Mutating a nanobody against polyadenylate-binding protein 5

The target was an RNA recognition motif (RRM) domain of human polyadenylate-binding protein 5. The site addressed by the nanobody spanned two helices and a neighbouring stretch of strand and loop. Nothing here was measured, as every structure was predicted and every outcome was inferred from those predictions.

Target sequence: GNIFIKNLDKSIDNRALFYLFSAFGNILSCKVVCDDNGSKGYAYVHFDSLAAANRAIWHMNGVRLNNRQVYVGRFKF

Starting nanobody: QVQLVESGGGMVQPGGSLRLSCAASGFTIRKLNMSWVRRAPGKGPEWVSTIYAFVNVTSYADSVKGRFTISRDNAKNTLYLQMNSLKPEDTALYYCTATGPRSPVRPGGDYQYWGQGTQVTVSS

Modelled complex:
């Protein structure tokens, strides 16, 4: 199960993303999208199950993390 | 084994400040999602704030954003809530809670461990 996160505060790096979302299930891969100036505020998390992805969305979507309200949803092309 | 003991409540005038503490034992607070939940007279539990396990990421209910600050001291195994610009609506019994990251931290969620609470009264 793949999710994407947007409006993610720049202080949240790959390590923080991993710990924050690993609590919902096993993470196969995750990445905060960066450019030369740091985080672009987008991230992807790939869980090993749909259930883990759904828990992450339910728990985290719309939550204000470090003063920024995040969107967490299923990944779409 | 797990104990959460809140302190720092009391009476304060509107606009005042209080700092709540929650001393934890039987676990390391860094390893769990730590939250404050409050229960006002005649209302059900209302989630106030969370600091997330292992990271310095925090979240706040809209009703307290900008006025309350959650923090933890891992060396003292203690959770704090700094409450500024207090309003009569903030009058409630404040609970320190801990839960695993798979439990919802929103209103109606399951909080695994609860303290006994500390009373905050903001009198107009």
């Amino acid at each position: 199960g793949n999710i994407f996160i947007k409006n993610l505060d720049k202080s949240i790096d790959n390590r923080a993303l991993f710990y924050l979302f690993s609590a919902f299930g096993n993470i196969l891969s995750c990445k905060v999208v960066c450019d030369d100036n740091g985080s672009k505020g987008y991230a992807y998390v790939h869980f090993d199950s749909l259930a883990a992805a759904n828990r992450a969305i339910w728990h985290m979507n719309g939550v204000r993390l470090n003063n920024r309200q995040v969107y967490v949803g299923r990944f779409k092309f | 084994q797990v104990q959460l003991v809140e302190s720092g409540g009391g009476m304060v005038q509107p606009g005042g400040s209080l700092r709540l503490s929650c001393a934890a034992s039987g676990f390391t607070i860094r390893k769990l999602n730590m939250s404050w939940v409050r229960r006002a007279p005649g209302k059900g539990p209302e989630w106030v704030s969370t600091i997330y396990a292992f990271v310095n990421v925090t979240s706040y209910a809209d009703s307290v954003k900008g006025r309350f600050t959650i923090s933890r001291d891992n060396a003292k195994n203690t959770l704090y809530l700094q409450m500024n610009s207090l309003k009569p609506e903030d009058t409630a019994l404040y609970y320190c809670t801990a839960t695993g990251p798979r439990s919802p931290v929103r209103p109606g969620g399951d909080y695994q461990y609860w303290g006994q609470g500390t009373q905050v009264t903001v009198s107009s």

Residues are numbered sequentially along each chain, not by an antibody scheme. At the start, the binder's CDR2 loop laid Tyr52, Phe54, Val55 and Val57 over a hydrophobic patch formed by target Ile12, Ala16, Tyr19, Leu20 and Leu65. Each mutant was compared with the parent, meaning the best design up to that point.

The first mutant combined S103D, V105W and R106K in CDR3. Of the old residues, only Arg106 had steady contacts, hydrogen bonding to the backbone of target Trp58, His59 and Asn61. Computed binding went down, and no reliable pose emerged. Lysine may have been unable to replace arginine's several hydrogen bond donors, though the other mutations could share the blame.

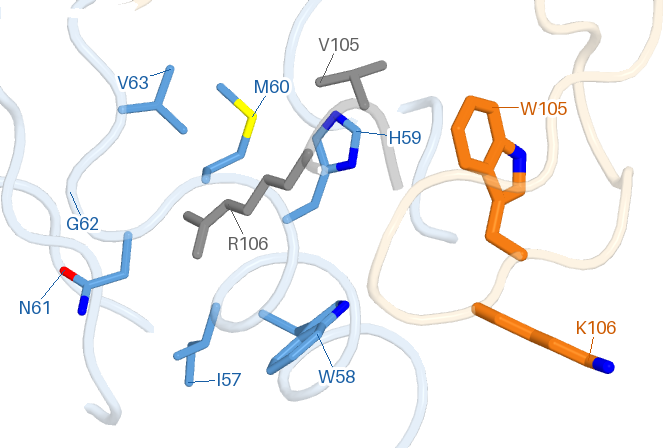
R106K and V105W overlaid on the parent's pose near target Trp58, His59 and Asn61, with old side chains gray, new ones orange and target residues blue. The close-ups each come from a single predicted structure, whose polar contacts are dashed; the description keeps to bonds found in a majority of the models.

N33H and G108R changed two binder positions without steady target contacts. The pair was predicted to be neutral and was not kept. Arg108 only grazed target His59, apparently adding little.

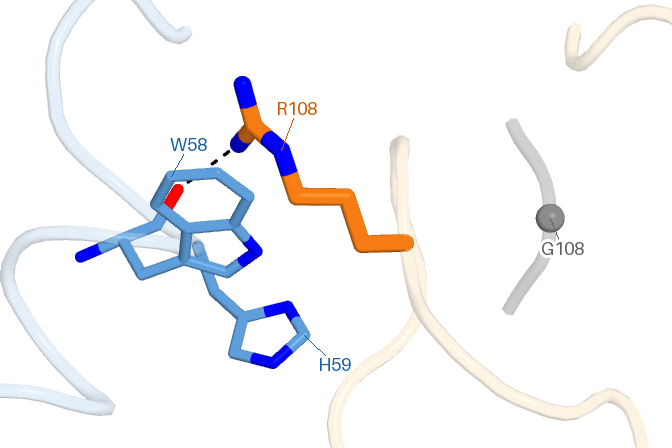
G108R near target Trp58 and His59, with the parent overlaid on the mutant's pose.

Next came V55I, R106G and G108R. Binder Val55 had rested on target Ala16 and Tyr19, Arg106 had held the backbone around target His59, and Gly108 had been free. This mutant was expected to enhance affinity greatly and became the parent. Ile55 also reached target Leu20, while Arg108 lay against target Trp58 and bonded to its backbone. Binder Ser59 gained a hydrogen bond to the backbone of target Arg64. Arg108 plausibly took over from Arg106 as isoleucine filled out the patch, but their shares could not be separated.

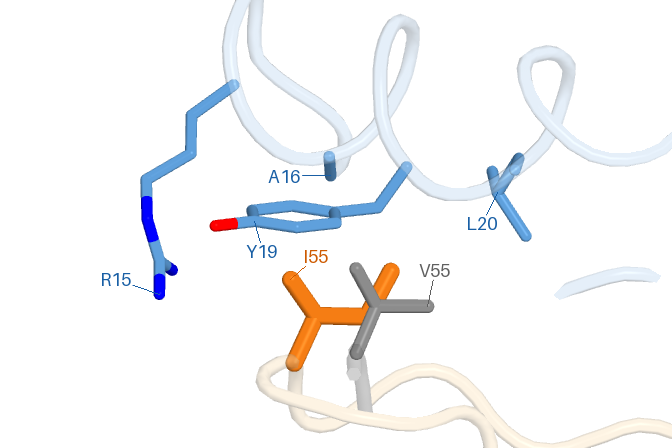
V55I beside target Ala16, Tyr19 and Leu20.

F54D, S59Q and R102N followed. Binder Phe54 had covered target Tyr19, Ser59 had bonded to target Arg64, and Arg102 had skimmed the surface around target Ala23. Computed binding fell sharply. Asp54 kept a backbone hydrogen bond to target Arg15 but left Tyr19, and Gln59 traded its bond for contact with target Val63 and Leu65. Putting a charge in place of an aromatic ring was probably costly, even though other binder residues picked up Tyr19.

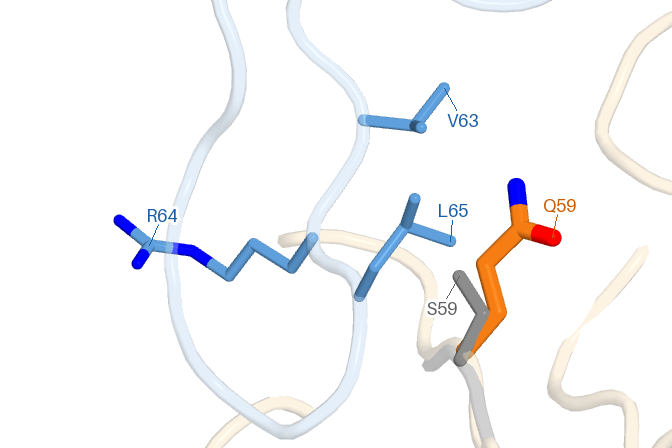
S59Q beside target Val63, Arg64 and Leu65.

N33H was then tried alone, at a CDR1 position still lacking steady contact. It was predicted to be beneficial and was carried forward. His33 did not engage the target either, and binder Ser59 lost its hydrogen bond, so the contacts did not explain the gain.

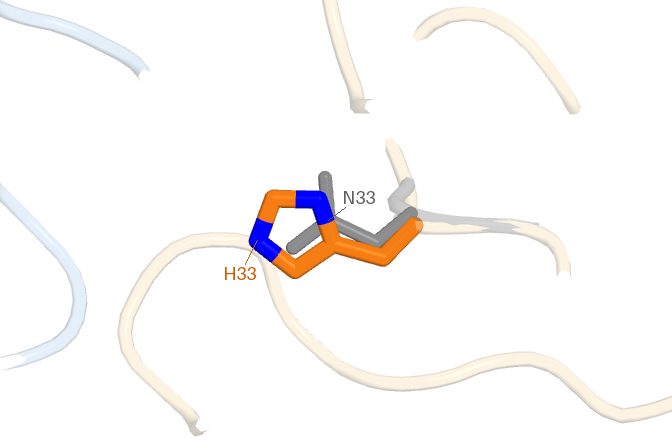
N33H, with no target residue near enough to draw.

F54R and R108F replaced the binder's ring on target Tyr19 and its arginine on target Trp58. The exchange was expected to hurt badly. The mutant could not be placed with confidence, perhaps because both CDR2 and CDR3 had lost an anchor.

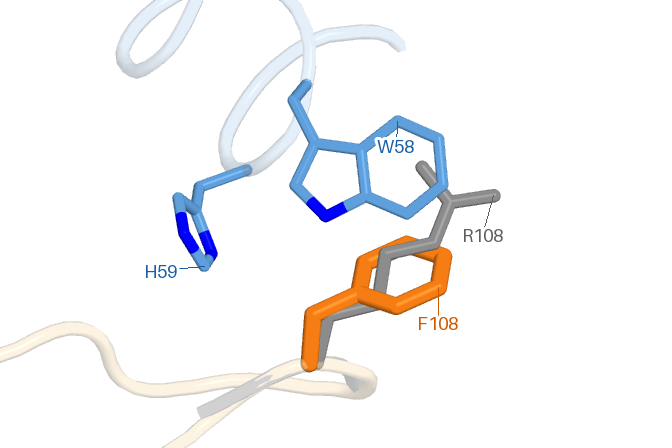
R108F overlaid on the parent's pose near target Trp58 and His59.

K31D and S103V altered a lysine with no steady contact and a serine that brushed target Ala23. Computed binding went up, and both were kept. Asp31 stayed unengaged and Val103 remained marginal, but binder Pro104 now met target Phe24. Valine may have reshaped the loop, or aspartate may have suited the target's net positive charge.

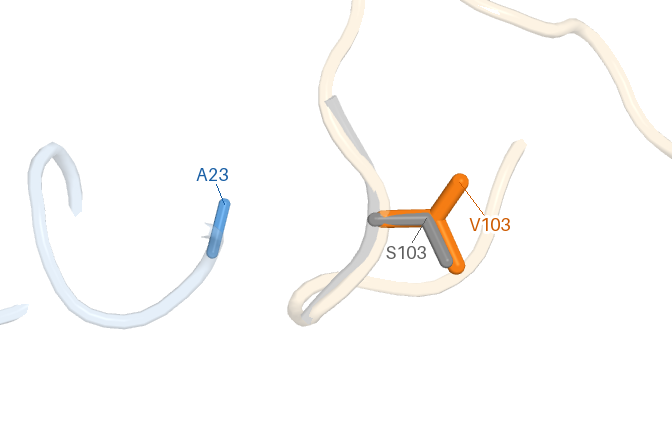
S103V beside target Ala23.

P101F and D110S changed a proline lightly touching target Ala23 and an aspartate with no steady partner. They were expected to enhance affinity and joined the parent. Phe101 settled against target Tyr19 and Ser22, and binder Pro104 added contact with target Ala23. Since Ser110 made no steady contact, the new aromatic packing was the likelier cause.

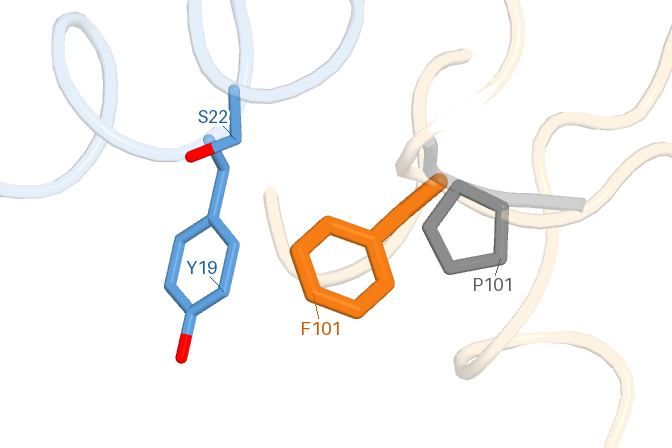
P101F beside target Tyr19 and Ser22.

Another mutant carried S59F and F101T. In the parent, Ser59 again bonded to the backbone of target Arg64, and Phe101 lay on target Tyr19 and Ser22. The pair was predicted to be strongly deleterious. Phe59 leaned on target Val63 and Leu65, Thr101 hardly reached the helix, and several CDR2 contacts disappeared. The added hydrophobic surface apparently could not repay these losses.

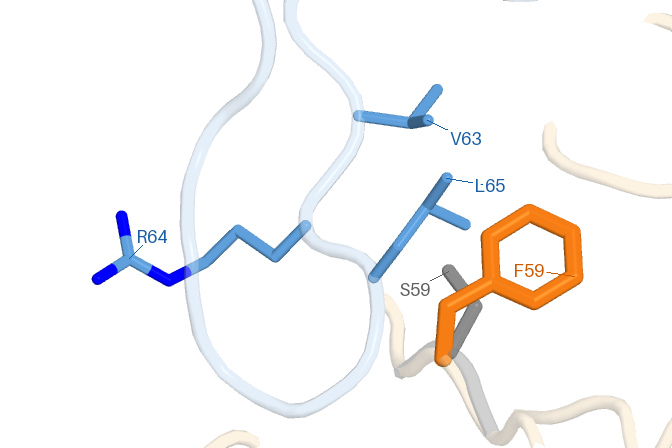
S59F beside target Val63, Arg64 and Leu65.

I55A and P104V replaced an isoleucine spanning target Ala16, Tyr19 and Leu20 and a proline against target Ala23, Phe24 and His59. Together they were expected to reduce affinity. Val104 retained the proline's partners, whereas Ala55 reached only Ala16. That suggested an underfilled patch, although a looser CDR3 could also have contributed.

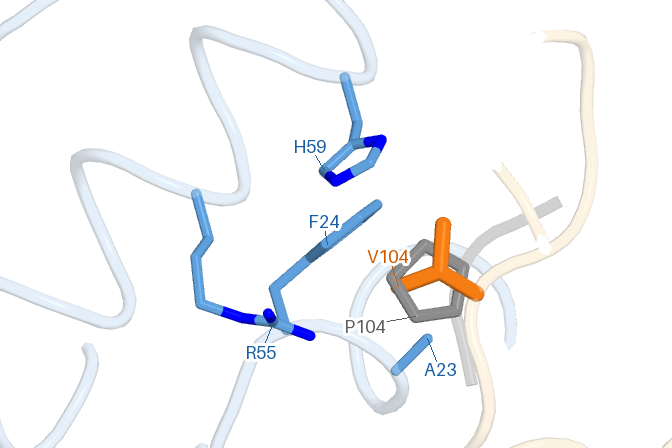
P104V among target Ala23, Phe24 and His59.

F101P and V103S restored two starting residues, removing the ring on target Tyr19 and Ser22 and the valine near target Ala23. Computed binding dropped. Both restored residues merely brushed Ala23, and binder Pro104 no longer rested on it. This supported a real contribution from at least one of Phe101 and Val103.

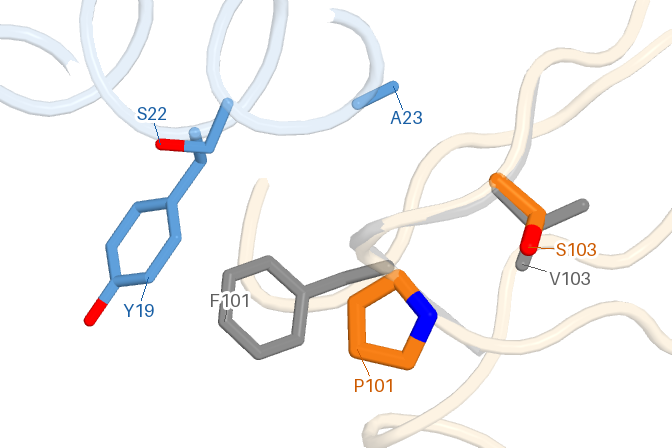
F101P and V103S near target Tyr19, Ser22 and Ala23.

F54W and I55L made conservative changes to two binder residues lying on target Tyr19. They were expected to reduce affinity severely. Leu55 kept the isoleucine's partners, but Trp54 found no steady contact, and binder Phe101 came away from target Tyr19 and Ser22. The larger indole may not have fitted where the two phenyl rings had.

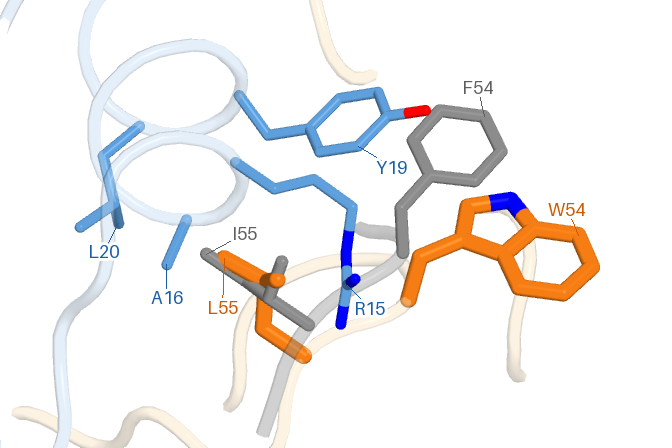
I55L and F54W near target Arg15, Ala16, Tyr19 and Leu20.

R108S, on its own, shortened the side chain resting on target Trp58. Computed binding fell steeply, leaving no dependable pose. This single mutation pointed to Arg108 as an anchor, at least with binder Arg106 gone.

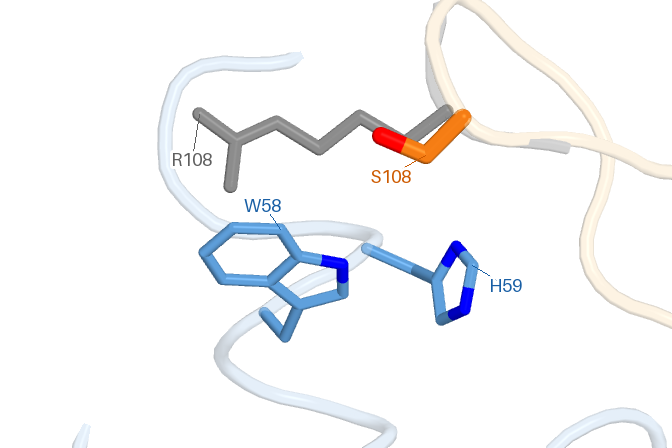
R108S overlaid on the parent's pose near target Trp58 and His59.

R108Y put an aromatic ring in place of the same arginine on target Trp58. It too was predicted to be strongly deleterious. Tyr108 made no steady contact, suggesting that bulk could not substitute for arginine's flexible reach and positive charge, which pair well with tryptophan.

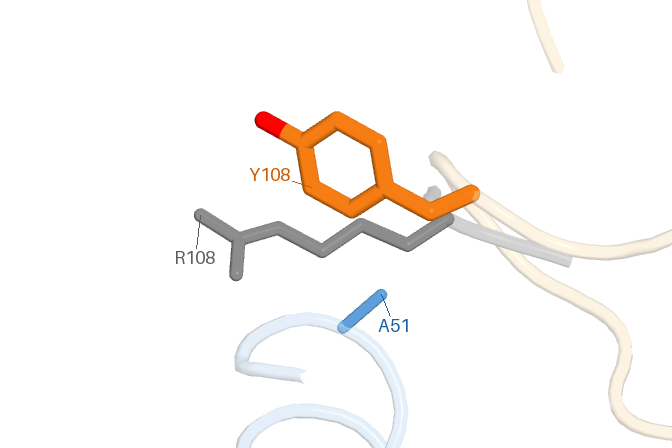
R108Y near target Ala51, with the parent overlaid on the mutant's pose.

S59R was then paired with R108Y, changing the binder's partners for target Arg64 and Trp58. The combination was expected to hurt greatly, and its pose was uncertain. R108Y alone might account for that, though another positive charge near target Arg64 could also have been unfavourable.

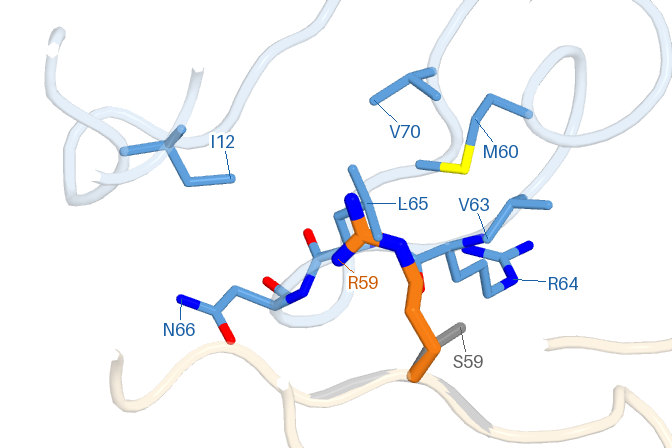
S59R overlaid on the parent's pose near target Val63, Arg64 and Leu65.

F54Y, S59N and F101S changed both phenylalanines on target Tyr19 and the serine bonded to target Arg64. Computed binding went far down. Asn59 hydrogen bonded along the target backbone from Arg64 to Asn67, but Ser101 had no steady contact, and Tyr54 stayed on target Tyr19 without the bond to Arg15. The extra polar contacts seemingly did not offset the lost packing.

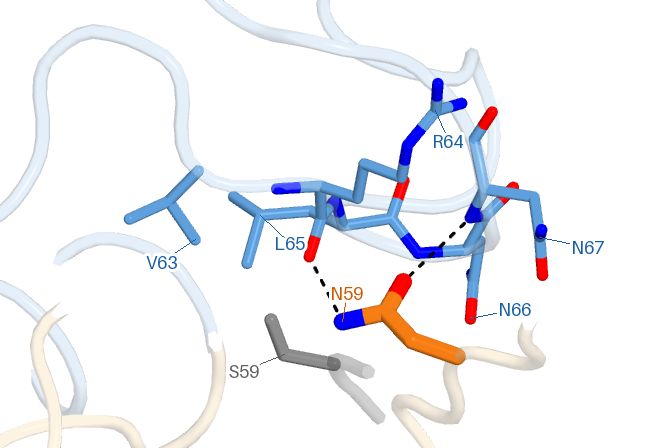
S59N beside target Val63 through Asn67.

The best design was therefore the parent established by P101F and D110S. It carried K31D, N33H, V55I, P101F, S103V, R106G, G108R and D110S, had a confidently modelled interface, and was predicted to bind far better than the start.

Its sequence: QVQLVESGGGMVQPGGSLRLSCAASGFTIRDLHMSWVRRAPGKGPEWVSTIYAFINVTSYADSVKGRFTISRDNAKNTLYLQMNSLKPEDTALYYCTATGFRVPVGPRGSYQYWGQGTQVTVSS

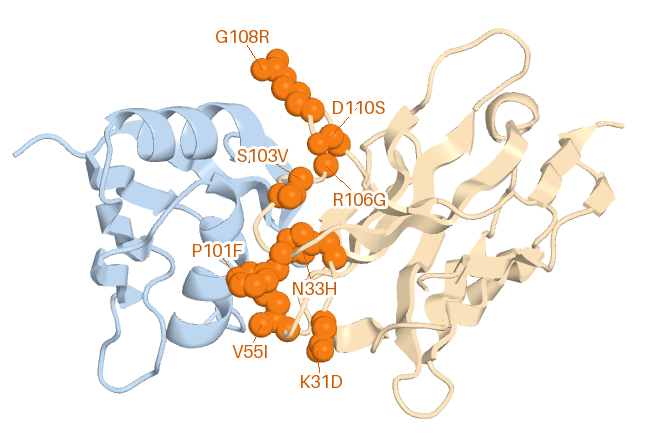
The final complex, with the target pale blue, the binder pale orange and the mutated side chains as orange spheres.

The predictions favoured a binder that covered the hydrophobic patch around target Tyr19 with closely sized side chains: phenylalanine at 54 and 101 and isoleucine at 55, flanked by the untested Tyr52 and Val57. They also favoured a small polar serine at binder position 59 beside the backbone of target Arg64, while Thr58 held target Asn66 and Pro104 rested on target Phe24. Most of these preferences came from combined mutations. The clearest single one was for arginine at binder position 108, against target Trp58. Changes to avoid, by the same predictions, were serine or tyrosine at 108, a charge or larger ring at 54, bulkier residues at 59, and smaller ones at 55 or 101.